The target is a LytR/AlgR family response regulator transcription factor from Pedobacter, possibly just one domain of it: MKQLLDKNSKNKKAYNCVVIDDEPHVLFQISDYVSAVRKLKLVASFLKPVDGINFINSTNTRIDFLFLDISMQVLNGIETASLLRDKVQFLIFITAYEKYAIEAFHADCDAFVLKPISFEKLLNTVNLLLKKHHRLK

The starting binder was a nanobody of 118 residues: QVQLQESGGGLVQAGGSLRLSCAASGTTLSTQLTGWYRQAPGKERELVAGITSSGSTFYADSVKSRFTISRDNAKNTVYLQMNSLKPEDTAVYYCAALSVGIDTRIYWGQGTQVTVSS

The predicted pose of the binder on its target:
Amino acid sequence: MKQLLDKNSKNKKAYNCVVIDDEPHVLFQISDYVSAVRKLKLVASFLKPVDGINFINSTNTRIDFLFLDISMQVLNGIETASLLRDKVQFLIFITAYEKYAIEAFHADCDAFVLKPISFEKLLNTVNLLLKKHHRLK
Amino acid sequence: QVQLQESGGGLVQAGGSLRLSCAASGTTLSTQLTGWYRQAPGKERELVAGITSSGSTFYADSVKSRFTISRDNAKNTVYLQMNSLKPEDTAVYYCAALSVGIDTRIYWGQGTQVTVSS
Repeated sequence: MKQLLDKNSKNKKAYNCVVIDDEPHVLFQISDYVSAVRKLKLVASFLKPVDGINFINSTNTRIDFLFLDISMQVLNGIETASLLRDKVQFLIFITAYEKYAIEAFHADCDAFVLKPISFEKLLNTVNLLLKKHHRLK
Repeated sequence: QVQLQESGGGLVQAGGSLRLSCAASGTTLSTQLTGWYRQAPGKERELVAGITSSGSTFYADSVKSRFTISRDNAKNTVYLQMNSLKPEDTAVYYCAALSVGIDTRIYWGQGTQVTVSS
């Protein structure tokens, strides 16, 4: 269980997370999972992409992880990602539809995760991204 | 300061009904995403039913048509009406609320036991 991320997690600031998902059940589920991870802080969650875009563009808070669902309106999710790519450190797509992997690649996402999402999938994705980031060079 | 207080759990025979209540203080449920979760012994906690701030409802497949979630805004209370109860519905039921938007927080009640005997 001990992560590659952090040897002194007690002294480190949490990674700021935003969740955007237009399906209320999934929004609740991902928000619950994020809240259960000690090193993550759920800063905001939104049912509508426009609200998420407005928050991320106006906030002074660094956003480390954006969890973005594109399952019902793929083009809107991809457009949302393009608008927010430079505003967030890690962009994670979560979707029910495997066929959108090519579009996610073009949006320069850091991870593409198929539903159903589990706590284990979310945690492993976060840890992998943080490990990869620290090992560059 | 936020408290969610569940009530209405107990022992009931299969085929029976129970109504759970979740009364909130320190927050207003009509502006939140509220739901019921349950955890059976040896199992992970799972969503049962939820209601959005706009009043839209959603249910787990295992309880669809048998359970009904509703909200009374004047009493700041969310209800779960459970009909046609089965032994597999036996679990601790938790009320939860998510404050969607900026400064998102998730709140949990302490849980109420529901036991369905065959």

The site spanned a helical face of the target, including Pro24, His25, Leu27, Phe28 and Asp32, and the neighboring stretch from Leu42 to Phe46, which is mostly strand. The nanobody met the helix with its framework and all three binding loops, while the third loop, CDR3, also ran along the strand. Residues are numbered sequentially along each chain, without an antibody numbering scheme.

Every structure and outcome here was computed, so effects on binding are predictions that no experiment has checked. In each trial, a script mutated the best design so far, called the template, and the variant was compared with it.

## Trial 1: Four mutations across the loops

Together, Leu33Arg, Phe58Tyr, Thr104His and Ile106Arg made the modelled interaction far weaker. The binder's Leu33 and Ile106 had both rested against target Phe28, its Phe58 against target Pro24 and His25, and its Thr104 against the strand. The variant had no dependable pose. Putting charged arginines around an aromatic ring may have been costly, but no single mutation can be blamed.

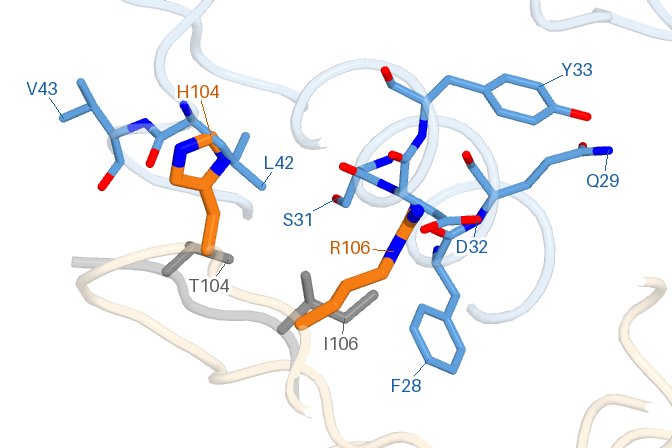
Thr104His and Ile106Arg near target Phe28, Asp32, Leu42 and Val43, with the variant laid onto the template's pose, old side chains in gray, new ones in orange and target residues in blue. The close-ups each come from a single predicted structure, whose polar contacts are dashed; the description keeps to bonds found in a majority of the models.

## Trial 2: Gly101Trp

Gly101Trp in CDR3 ranked far worse. The glycine had formed a backbone hydrogen bond with target Ser45, and with tryptophan there the binder could not be placed reliably. Glycine allows close approaches and backbone angles that other residues resist, and this loop may depend on either.

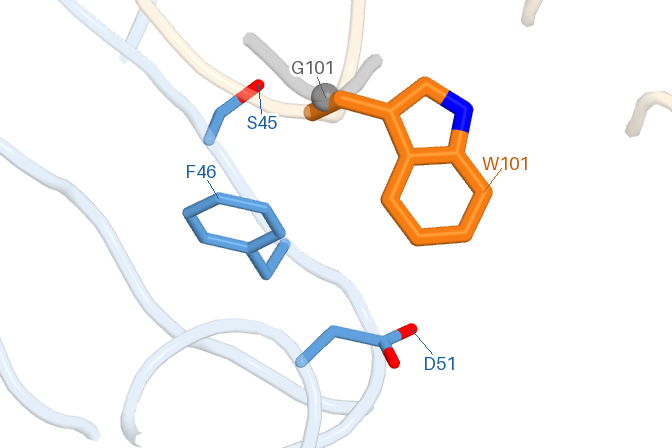
Gly101Trp overlaid on the template's pose, beside target Ser45, Phe46 and Asp51.

## Trial 3: Thr52Tyr

Thr52Tyr in CDR2 gave a poorer predicted binder. Threonine had sat against target Pro24, whereas the tyrosine variant's position was uncertain. Aromatic rings often stack well on proline, but the compact threonine seems to have fitted this spot better.

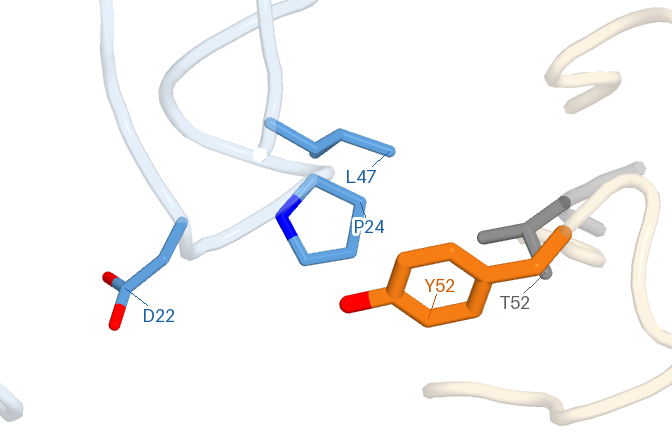
Thr52Tyr with target Asp22, Pro24 and Leu47.

## Trial 4: Thr104Phe

The modelled interaction got weaker with Thr104Phe. This CDR3 threonine had nestled against target Leu42, Ala44 and Ser45, hydrogen bonding to both the side chain and the backbone of Ser45. No trustworthy pose emerged for the variant. Phenylalanine has no hydroxyl to offer, and its ring was probably too large to lie so near the strand.

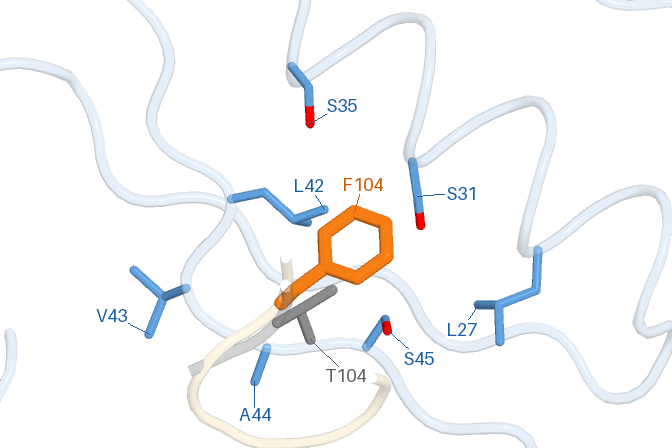
Thr104Phe superimposed on the template's pose, near target Leu42, Val43, Ala44 and Ser45.

## Trial 5: Thr52Asp

Thr52Asp was predicted to diminish binding sharply. The threonine's contact with target Pro24 gave way to an unresolved interface. Aspartate is similar in size, but proline's nonpolar ring offers nothing to satisfy a charge. Taken with the tyrosine result, this suggests the position suits something both small and neutral.

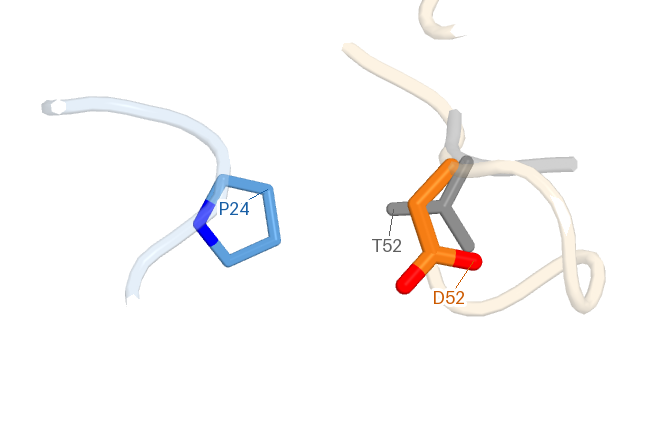
Thr52Asp next to target Pro24, with the variant placed on the template's pose.

## Trial 6: Four mutations in CDR1 and CDR3

The combination of Thr28Leu, Ile102Val, Thr104Ser and Ile106Thr ranked far below the template. The binder's Thr28 had made no lasting contact, but its Ile102 had touched target Phe55, Thr104 the strand, and Ile106 target Phe28 and Asp32. The variant could not be docked with confidence. All three CDR3 mutations trimmed a side chain, though the trial cannot show which change mattered.

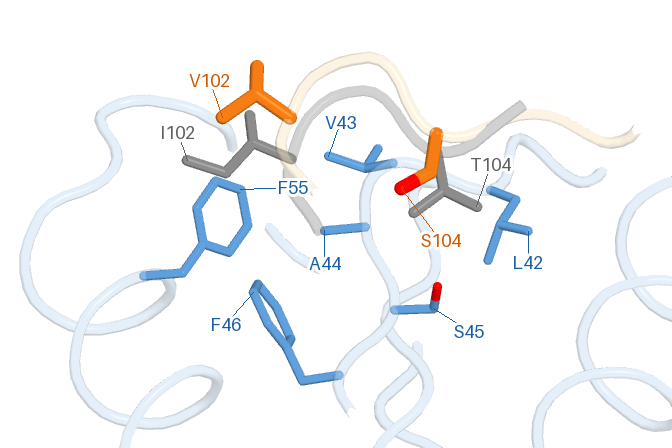
Thr104Ser and Ile102Val laid onto the template's pose, along target Leu42 to Phe46 and Phe55.

## Trial 7: Gly101Leu

Gly101Leu produced a much poorer predicted binder. Where glycine had bonded to the backbone of target Ser45, the leucine variant had no settled arrangement. Leucine is smaller than tryptophan, so the difficulty apparently extends beyond the very largest side chains.

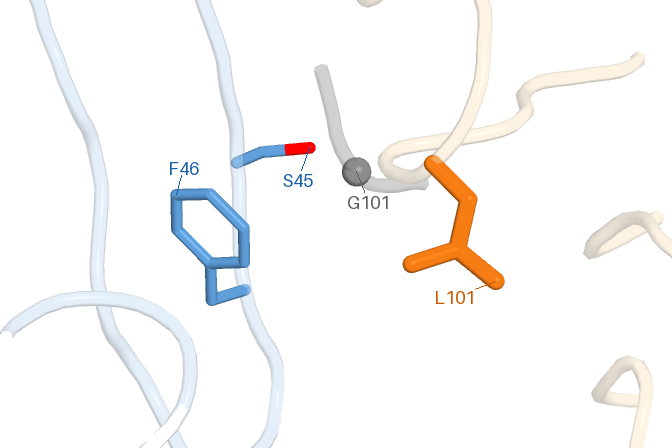
Gly101Leu beside target Ser45 and Phe46, shown on the template's pose.

## Trial 8: Gly35Ile

Gly35Ile, at the end of CDR1, ranked about level with the template and was not kept. Glycine had only grazed target Phe28, and isoleucine made full contact with it. However, the binder's Leu33 lost its hold on that ring, and its Leu98 came away from target Ser31. The new packing seems to have been offset by what it displaced.

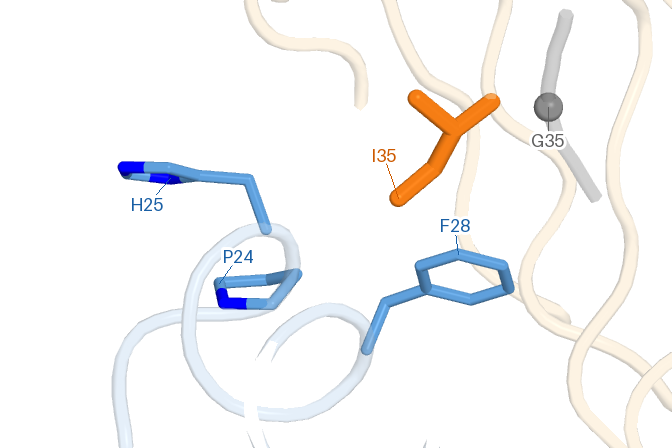
Gly35Ile with target Pro24, His25 and Phe28.

## Trial 9: Ala96Ser

With Ala96Ser, at the base of CDR3, the modelled interaction got far stronger. Serine lay against target Phe28 just as alanine had, and the gains appeared in the binder's framework: Tyr37 reached target Asp32, and Leu47 added contacts with target Phe28 and Gln29. The small hydroxyl may have let the framework settle closer to the helix, although the serine's own contacts do not show how. This variant became the template.

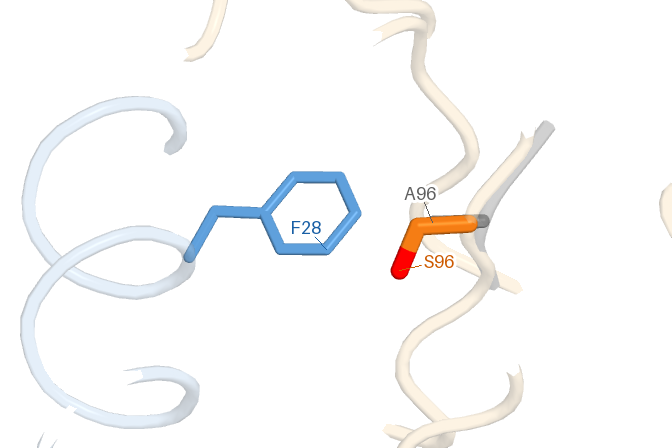
Ala96Ser beside target Phe28.

## Trial 10: Leu98Arg

Leu98Arg ranked far worse than the new template. The CDR3 leucine had fitted against target Leu27, Phe28 and Ser31, and with arginine the binding mode became uncertain. This patch is largely hydrophobic, so covering it with a charged group probably cost water contacts that the target could not replace.

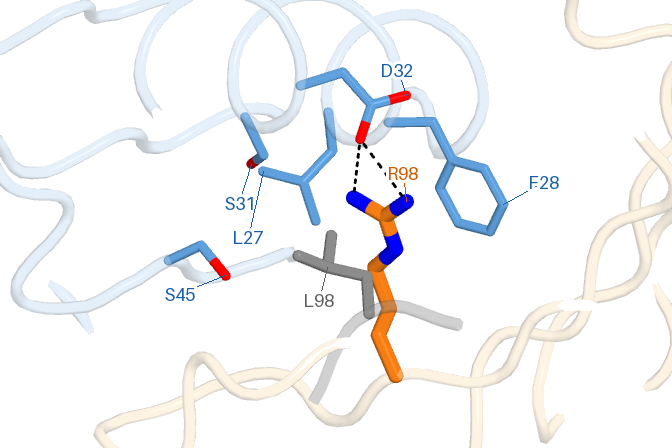
Leu98Arg among target Leu27, Phe28, Ser31, Asp32 and Ser45.

## Trial 11: Ile106Ala

A large drop in predicted binding followed Ile106Ala. Isoleucine had leaned from CDR3 onto target Phe28 and Asp32, while the alanine variant found no reliable placement. A lone methyl group presumably could not cover that side of the aromatic ring.

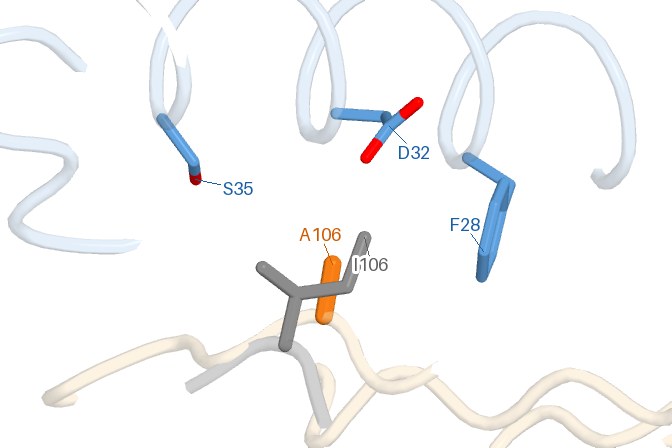
Ile106Ala with target Phe28, Asp32 and Ser35.

## Trial 12: Four mutations in CDR3

Leu98Phe, Val100Tyr, Gly101Ser and Asp103Tyr together weakened the modelled interaction greatly. The binder's Leu98 and Val100 had shared target Leu27, while its Gly101 and Asp103 had made backbone hydrogen bonds to target Ser45 and Val43. Afterward, the pose was too uncertain to read. Three new rings and the loss of the glycine may have overcrowded the loop, but their effects cannot be separated.

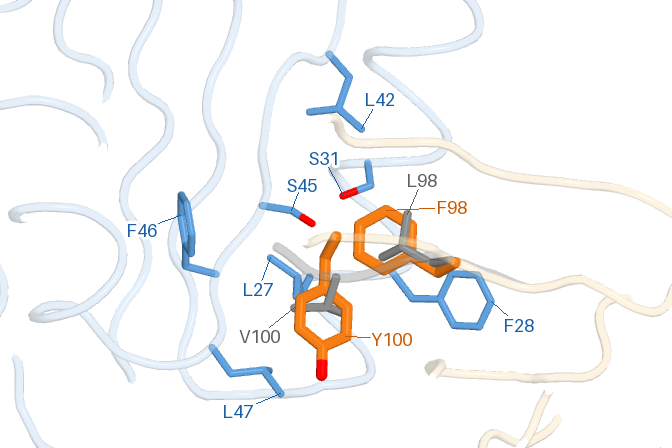
Leu98Phe and Val100Tyr overlaid on the template's pose, near target Leu27, Phe28, Ser31 and Ser45.

## Trial 13: Thr34Arg and three CDR3 mutations

The variant carrying Thr34Arg, Leu98Tyr, Gly101Ser and Asp103Met was a far poorer predicted binder. In the template, Thr34 had just brushed target Phe28, Leu98 had lain on the helix, and Gly101 and Asp103 had paired with the target's backbone. No convincing complex was predicted. This set and the previous one both replaced Gly101 and Leu98, which makes those changes plausible suspects without singling out either.

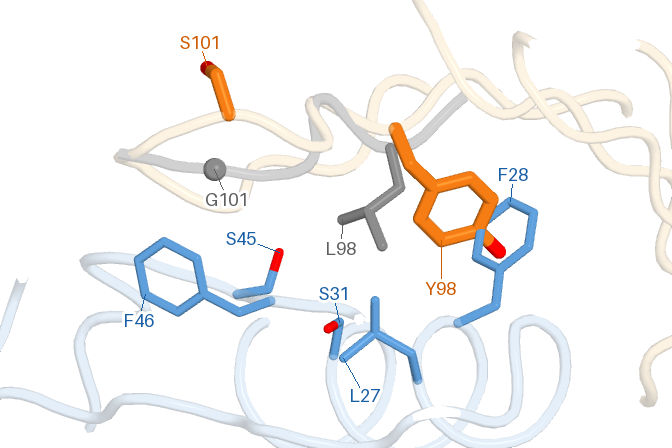
Leu98Tyr and Gly101Ser placed on the template's pose, with target Leu27, Phe28, Ser45 and Phe46.

## Trial 14: Phe58Ile

Phe58Ile in CDR2 was predicted to diminish binding severely. Phenylalanine had covered target Pro24 and His25, and without it the binder's orientation was in doubt. Isoleucine is also hydrophobic, so the loss likely reflects shape: a broad, flat ring can lie against proline and histidine in a way a branched chain cannot.

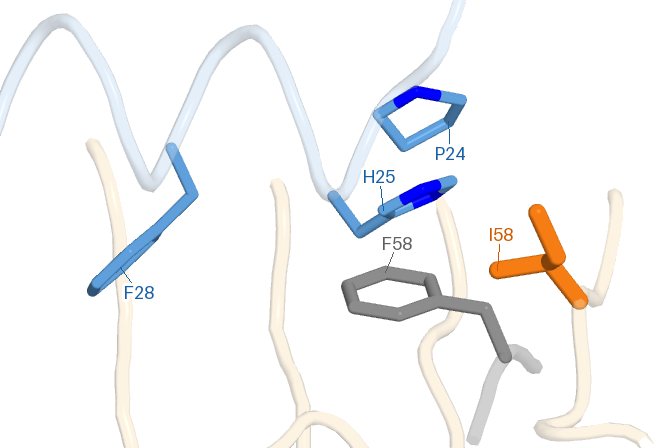
Phe58Ile with target Pro24, His25 and Phe28.

## Trial 15: Gly101Leu with Ser96

Gly101Leu, now made on the template containing Ser96, again ranked far worse. As before, glycine's backbone bond to target Ser45 was replaced by an ill-defined interface. The extra framework contacts evidently could not make up for disturbing this part of CDR3.

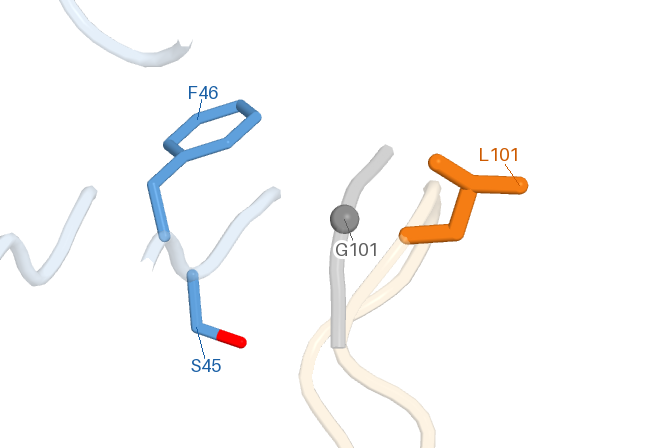
Gly101Leu superimposed on the template's pose, next to target Ser45 and Phe46.

## Trial 16: Ser96Arg

The modelled interaction weakened with Ser96Arg. Arginine kept serine's contact with target Phe28, hydrogen bonded to that residue's backbone and reached target Asp32. The binder's Phe58 also gained a contact with Phe28, but its Ile106 lost both Phe28 and Asp32. The long side chain seems to have taken the isoleucine's place, an exchange that the new hydrogen bond did not repay.

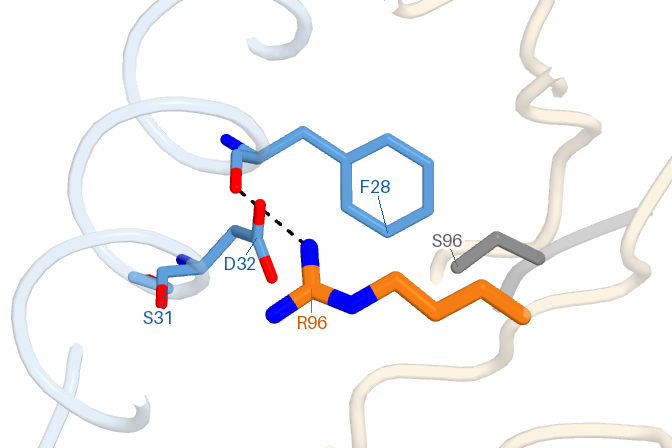
Ser96Arg near target Phe28, Ser31 and Asp32.

## Trial 17: Thr104Ser

Thr104Ser on its own was predicted to boost binding. Like threonine, serine sat against target Leu42, Ala44 and Ser45, with a backbone hydrogen bond to Val43 and a hydrogen bond to the Ser45 side chain. It lost the bond to the Ser45 backbone, so the contacts do not explain the gain. Dropping a methyl group may have eased a tight fit, consistent with phenylalanine's poor showing. The mutation, earlier part of the losing set in trial 6, joined the template.

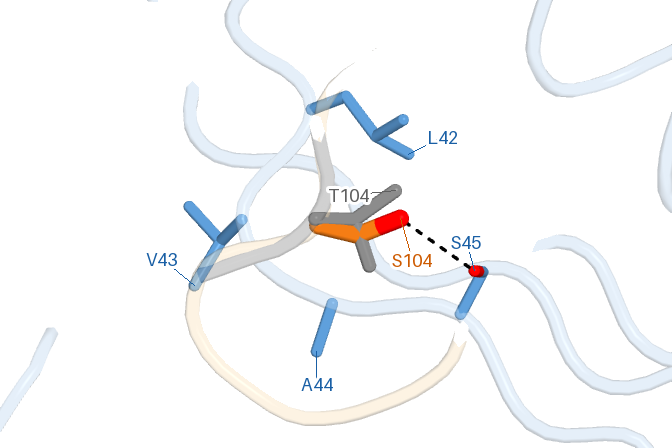
Thr104Ser along target Leu42, Val43, Ala44 and Ser45.

## Trial 18: Gln32Leu and three CDR3 mutations

Gln32Leu, Ser99Asn, Ile102Val and Asp103Asn together ranked better and were kept. The binder's position 32 still had no persistent contact, and position 99 still only skimmed target Ser45. Val102 retained isoleucine's contact with target Phe55 and added Phe46, while Asn103 preserved the backbone bond to target Val43. Valine's fit against the two rings or the removal of aspartate's charge could have helped, but neither was tested alone.

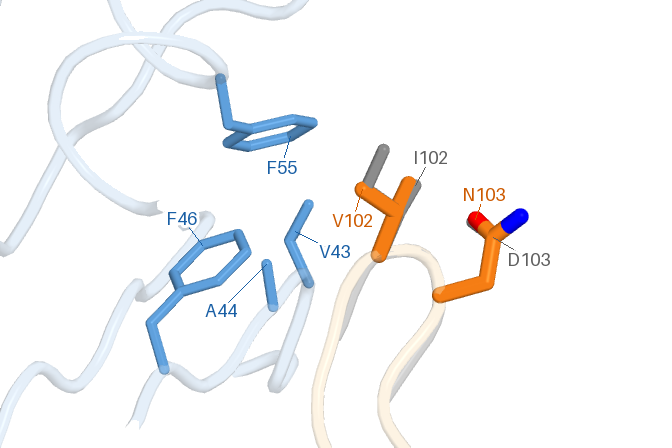
Ile102Val and Asp103Asn with target Val43, Ala44, Phe46 and Phe55.

## The resulting design

The best design overall carried Gln32Leu, Ala96Ser, Ser99Asn, Ile102Val, Asp103Asn and Thr104Ser, and ranked far better than the start, with a confidently predicted interface: QVQLQESGGGLVQAGGSLRLSCAASGTTLSTLLTGWYRQAPGKERELVAGITSSGSTFYADSVKSRFTISRDNAKNTVYLQMNSLKPEDTAVYYCSALNVGVNSRIYWGQGTQVTVSS

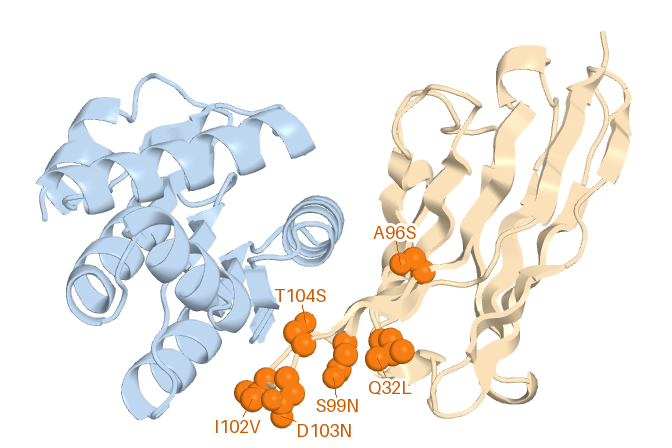
The whole final complex, with the target in pale blue, the binder in pale orange and side chains that differ from the start as orange spheres.

## What this target wants

On the helix, the predictions favor a close, mostly hydrophobic fit around target Phe28, supplied by the binder's Leu33, Tyr37, Leu47, Leu98 and Ile106. Position 96 does best with a small residue, and serine there gave the largest predicted gain. Target Pro24 and His25 suit an aromatic ring at binder position 58, with a small, neutral threonine at 52 alongside the proline. Target Asp32 provides a polar anchor, which in the final model formed a salt bridge with the binder's Arg45 and a hydrogen bond with Tyr37, and also touched Trp108.

Along the strand, the predictions favor a slim CDR3 that makes backbone hydrogen bonds with target Val43 and Ser45. That means glycine at binder position 101, a small hydroxyl side chain at 104, preferably serine, and a modest hydrophobic residue at 102 facing target Phe46 and Phe55.

They argue against bulk at binder positions 52, 96, 101 and 104, charge at 52 or 98, shrinking Ile106 and removing the ring at 58. Added contacts around target Phe28 brought no predicted benefit when they came at the expense of neighbors already in place.